Redesigning a nanobody against a Pseudorhizobium DUF982 protein

The target was a DUF982 domain-containing protein from Pseudorhizobium.

Target sequence: MRDLCFLAPVPIVVGVGYPAQIESVLGATAFLNDRPSWQRDRLYSLALKACRAALAGEIEAETARTAFTAFARRHGLLAYEDDHLPAILTDAPADARQPV

Starting nanobody sequence: EVQLVESGGGVVQPGGSLRLSCAASGSDFSYSIMAWYRQAPGKQRELVALISIDGRTKSADSVKGRFTISRVNAKDTVYLQMNSLRPEDTALYYCYMAALIDDEFRAYWGQGTLVTVSS

All structures and binding outcomes described here are computational predictions, and none was measured.

The first mutant swapped R to G at position 56 in CDR2 and I to V at position 101 in CDR3, numbering sequentially along each chain. Binder R56 had formed a salt bridge with target E81 while lying against the like-charged target R73, and I101 had no lasting contact. The pair was predicted to be neutral, so the starting nanobody remained the template. The binder shifted, G56 only grazed the target, and V101 stayed free. Losing the salt bridge may have been offset by relief from the repulsion.

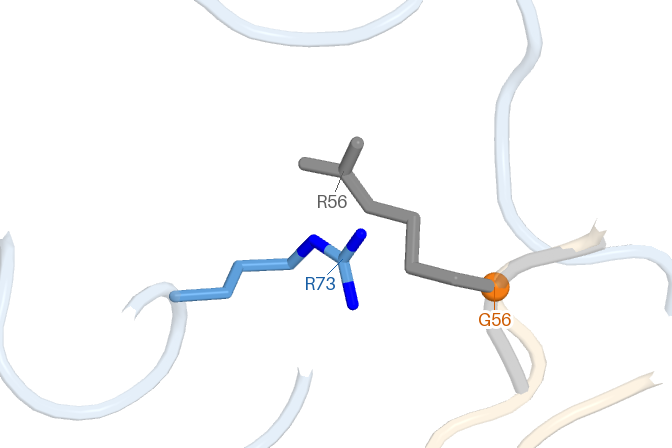
R to G at position 56 near target R73, with the old binder laid onto the new pose, the old side chain in gray, the new residue in orange and the target in blue. Only one of the repeated predictions is pictured each time, with dashes for its possible hydrogen bonds; the text follows the consensus of the predictions, so the two can differ.

The next swap was Y to A at position 96 in CDR3, where the tyrosine had rested against target E60 and T63 and hydrogen-bonded to T63. It was predicted to weaken binding. Alanine reached neither residue, the pose moved, and binder I33 came away from target T63 and A67. The tyrosine probably helped to seat the binder on this helix.

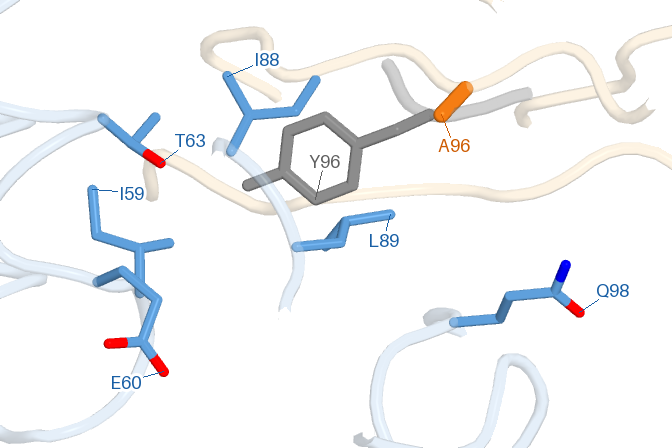
Y to A at position 96, with target I59, E60, T63 and L89.

Another CDR3 mutant combined D to Q at position 103 with A to S at position 107. The aspartate had made a salt bridge with target K49, and the alanine had touched target I59. The modelled interaction was essentially unchanged. Q103 hydrogen-bonded to K49, while S107 kept the I59 contact and added hydrogen bonds to the backbone of target E58. Such polar contacts compete with water, which may explain why they brought no net gain.

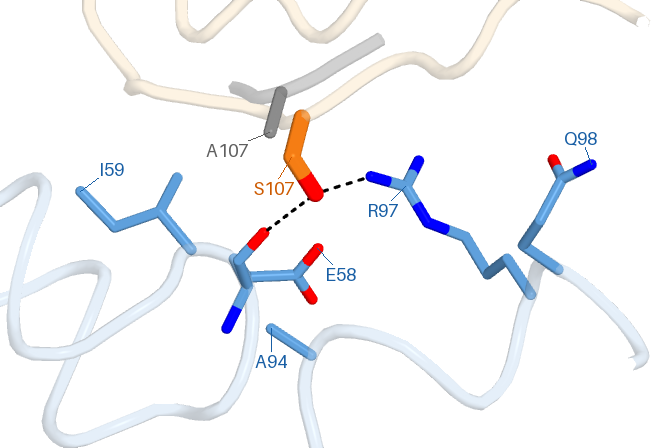
A to S at position 107, beside target E58 and I59.

In CDR2, D to L at position 54 was paired with T to I at position 57. Binder D54 had formed a salt bridge with target R73, whereas T57 only brushed target D83. This mutant came out behind in the prediction. Neither new side chain found much to pack against, and in the shifted pose binder L47 lost target L85. Removing the charge partner of R73 was a plausible cause, although the swaps were not tested separately.

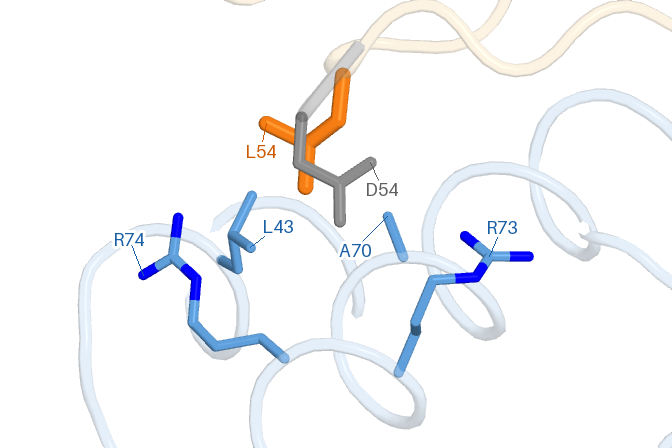
D to L at position 54, with target L43, A70, R73 and R74.

D to G at position 103 was then tried with F to M at position 105. Binder D103 had paired with target K49, and F105, also in CDR3, had covered a patch formed by target L46, K49, A50 and I59. The prediction put this mutant level with the template. Methionine covered the same patch, and the glycine backbone hydrogen-bonded to K49. Each may have been an adequate substitute, or a gain at one site may have masked a loss at the other.

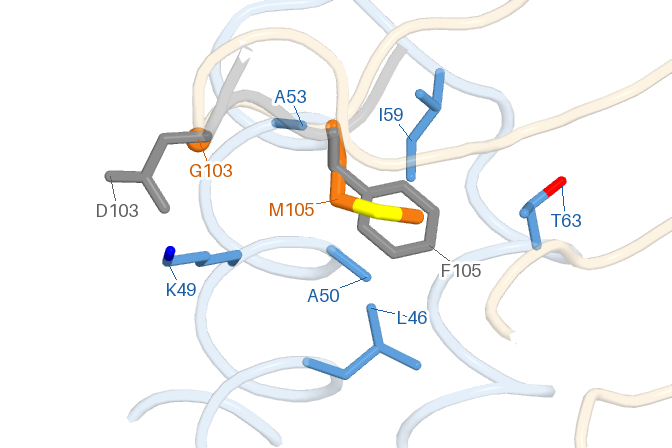
F to M at position 105 and D to G at position 103, with target L46, K49, A50 and I59.

The following mutant carried L to F at position 50 in CDR2 and Y to F at position 96. The leucine had leaned on target T66, and the tyrosine had engaged target E60 and T63. These swaps were predicted to be strongly deleterious. The binder could no longer be placed reliably, so no new contacts could be assigned. Crowding at position 50 and loss of the hydrogen-bonding hydroxyl at position 96 were both possible causes.

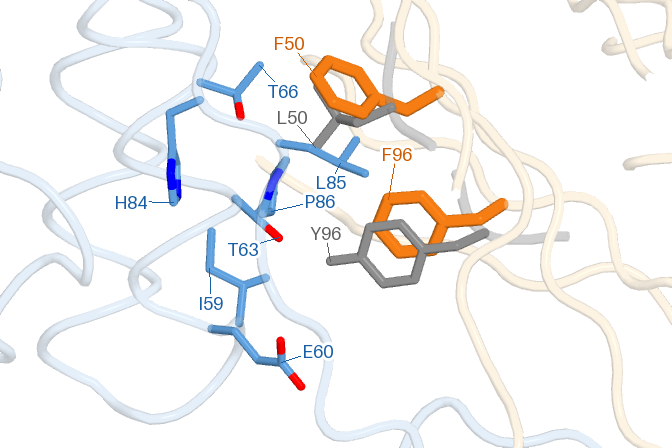
L to F at position 50 and Y to F at position 96, with target E60, T63, T66 and L85.

Next came K to R at position 58 in CDR2, together with F to I at position 105. The lysine had touched target D83 and L85 and hydrogen-bonded to the backbone of D82, close to the positive target R65. The phenylalanine had occupied the patch around target A50. The combination was predicted to strengthen binding, and it became the template. R58 remained near R65 but now formed a salt bridge with target E62 and a hydrogen bond to the backbone of target H84, while still touching D83 and L85. I105 kept most of its patch but lost target L46. The arginine, linking a target helix to the neighbouring loop, seemed the likelier source of the gain, though it was not isolated here.

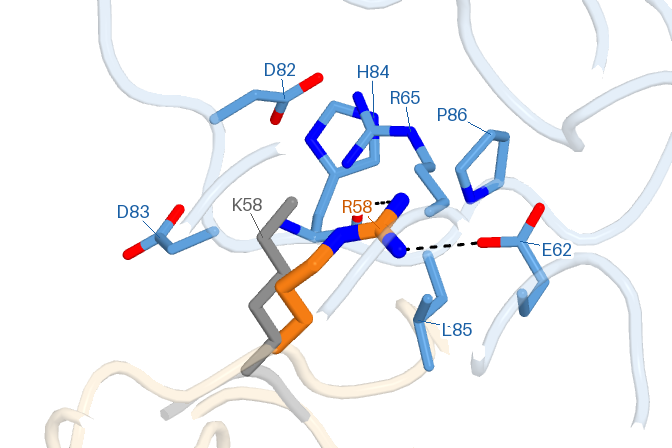
K to R at position 58, among target E62, R65, D83, H84 and L85.

On this template, I to S at position 33 in CDR1 was combined with S to H at position 52 in CDR2. The isoleucine had sat against target T63, T66 and A67, and the serine had skimmed target T66 and A70. The modelled interaction became much weaker, and no dependable pose emerged. Serine may have removed needed nonpolar packing, or histidine may have been too bulky so close to the helix.

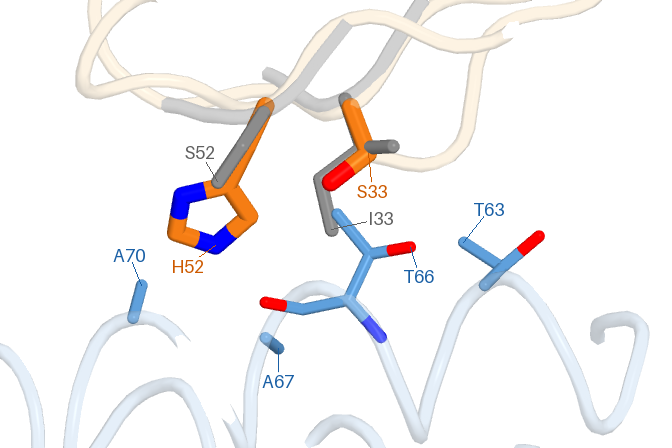
I to S at position 33 and S to H at position 52, laid onto the earlier design's pose beside target T63, T66, A67 and A70.

Another mutant swapped Y to D at position 31 in CDR1 and I to N at position 105. Binder Y31 had contacted target R42, and I105 had contacted target K49, A50 and I59. The pair was predicted to diminish binding sharply, leaving the binder's placement uncertain. Both swaps exchanged a packing side chain for a small polar one, which probably suited these surfaces poorly, but their shares of the loss could not be separated.

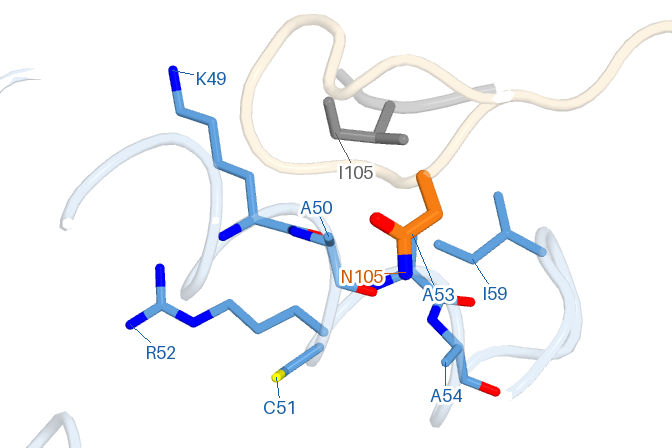
I to N at position 105, laid onto the earlier design's pose near target K49, A50 and I59.

R to P at position 56 was tested alone. The arginine had still been paired with target E81 and pressed against target R73. The swap was predicted to be neutral. Proline kept a contact with R73 without the salt bridge, and binder D54 gained one with target A70. As with glycine, the result suggested that the arginine's attraction and repulsion roughly cancelled.

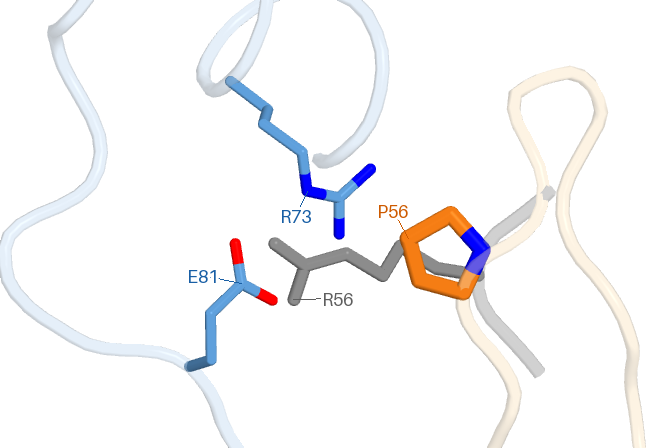
R to P at position 56, with target R73 and E81.

The next swap was I to M at position 105, where isoleucine had touched target K49, A50 and I59. It was predicted to boost binding and was carried forward into the template. Methionine kept those contacts and also reached target L46, while binder L100 settled against L46 and K49. A longer, unbranched side chain apparently fitted the patch better than isoleucine. This did not establish an advantage over the original phenylalanine, which had also reached L46.

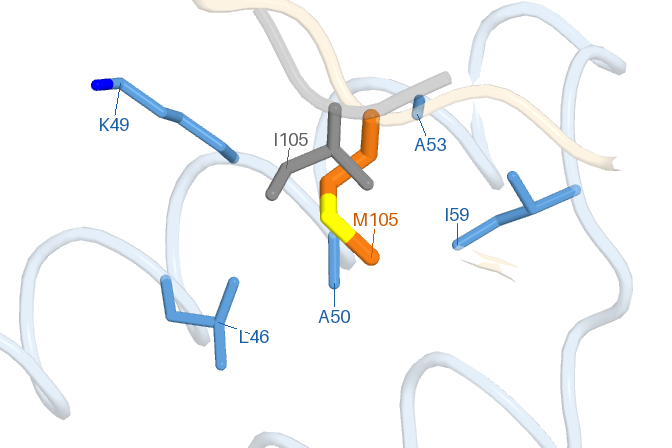
I to M at position 105, against target L46, K49, A50 and I59.

R to P at position 56 then returned alongside S to I at position 59 in CDR2. The arginine had contacted target R73 and E81, and the serine had made backbone-to-backbone hydrogen bonds with target D83 and L85. The mutant came out neither ahead nor behind in the prediction and was set aside. P56 again touched R73, binder I59 preserved the backbone bonds, and binder D61 added one to L85. Main-chain pairing probably explained why this change of side chain was tolerated.

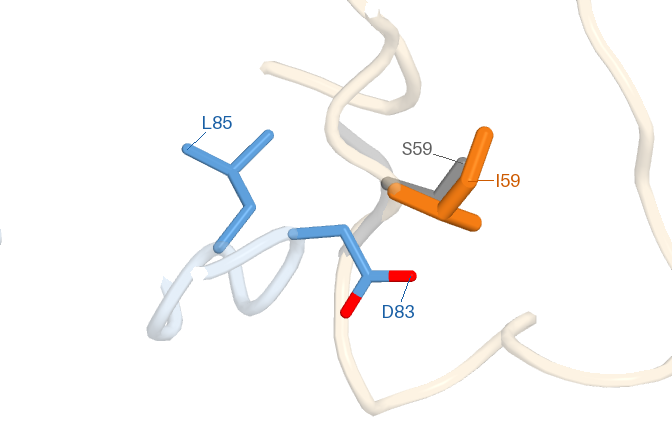
S to I at position 59, alongside target D83 and L85.

R to L at position 58 replaced the arginine that had bridged target E62 and the backbone of H84 while touching target R65, D83 and L85. The modelled interaction got weaker. Leucine still packed along the target loop from D83 to L85, but could supply neither the salt bridge nor the hydrogen bond. This single swap supported the view that the arginine's polar contacts mattered beyond its bulk.

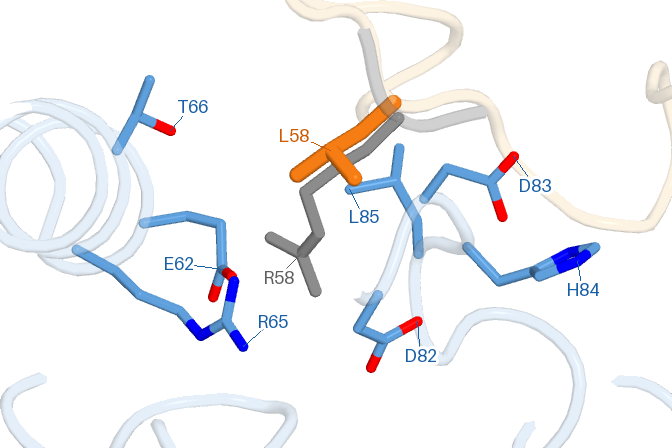
R to L at position 58, with target E62, R65, D83, H84 and L85.

S to Y at position 59 was combined with D to W at position 103. The serine had paired through its backbone with target D83 and L85, and the aspartate through its charge with target K49. Together the swaps were predicted to be deleterious. Y59 kept the backbone pairing, while W103 held K49 only by a backbone hydrogen bond. Since mutants with glutamine or glycine had tolerated losing that salt bridge, the contacts did not readily explain the result. The bulk of either aromatic ring may have contributed.

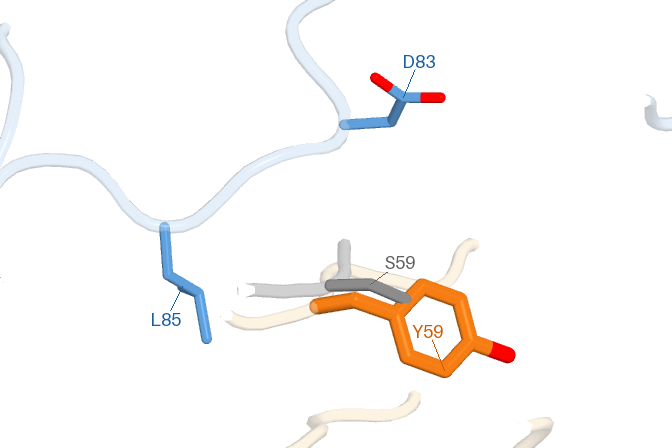
S to Y at position 59, alongside target D83 and L85.

A further mutant carried L to K at position 50 and R to L at position 106 in CDR3. Binder L50 had packed against target E62 and T66, whereas R106 had scarcely reached target I59. It fell behind the template in the prediction. K50 formed a salt bridge with E62 and a hydrogen bond to T66 but lay near the positive target R65, and L106 remained peripheral. The pose shifted, and binder R58 lost target D83. The cost of burying a charge near R65 may have outweighed the new bonds.

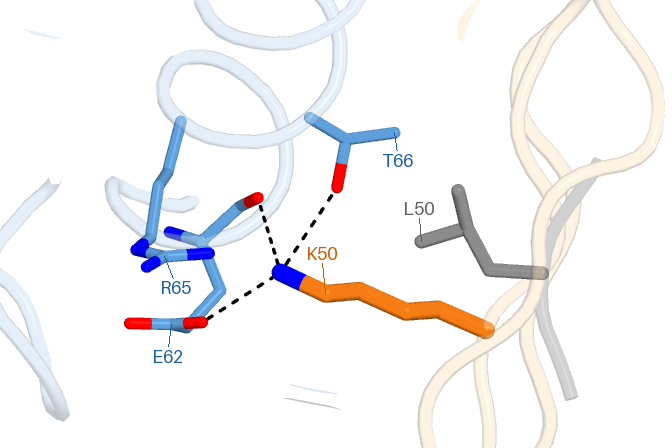
L to K at position 50, with target E62, R65 and T66.

S to I at position 59 was also tried with M to W at position 105. The serine backbone had bonded to target D83 and L85, and the methionine had spanned target L46, K49, A50 and I59. This pair was predicted to be beneficial, and both swaps were kept. W105 packed against target K49, A50 and I59 and hydrogen-bonded to the backbone of L46. Binder I59 retained the backbone bond to L85 but not to D83. Elsewhere, binder framework residue R45 gained a salt bridge with target E60, while binder I33 and I53 gave up some packing. Tryptophan was the likelier contributor, because the isoleucine had already appeared in a neutral mutant, but neither swap was tested alone.

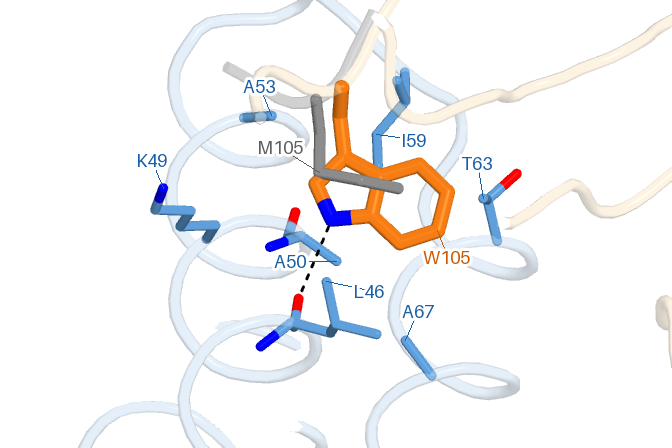
M to W at position 105, with target L46, K49, A50 and I59.

That mutant was the best design overall and came out far ahead of the starting nanobody in the prediction. Its net changes were K to R at position 58, S to I at position 59 and F to W at position 105.

Final nanobody sequence: EVQLVESGGGVVQPGGSLRLSCAASGSDFSYSIMAWYRQAPGKQRELVALISIDGRTRIADSVKGRFTISRVNAKDTVYLQMNSLRPEDTALYYCYMAALIDDEWRAYWGQGTLVTVSS

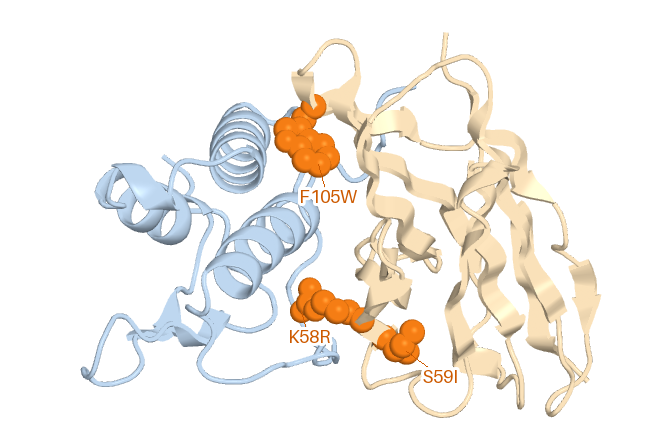
The final complex, with the target in pale blue, the binder in pale orange and the side chains that differ from the start as orange spheres.

For this target, the predictions favored arginine at binder position 58, where it joined target E62 to the loop around H84. At position 105 they favored a large, mostly nonpolar side chain able to reach from target L46 to target I59, with methionine preferred to isoleucine and tryptophan present in the best design. They also favored keeping tyrosine at position 96 against target E60 and T63. Evidence from paired swaps, and therefore less certain, supported retaining binder Y31, I33 and L50 for packing, a small residue at position 52, and D54 opposite target R73.

Binder positions 56, 59 and 103 were more permissive, although aromatic residues at 59 and 103 together were disfavored. The predictions also argued against replacing the packing residues with small or polar ones, putting leucine at position 58, and, more tentatively, placing a ring or a positive charge at position 50.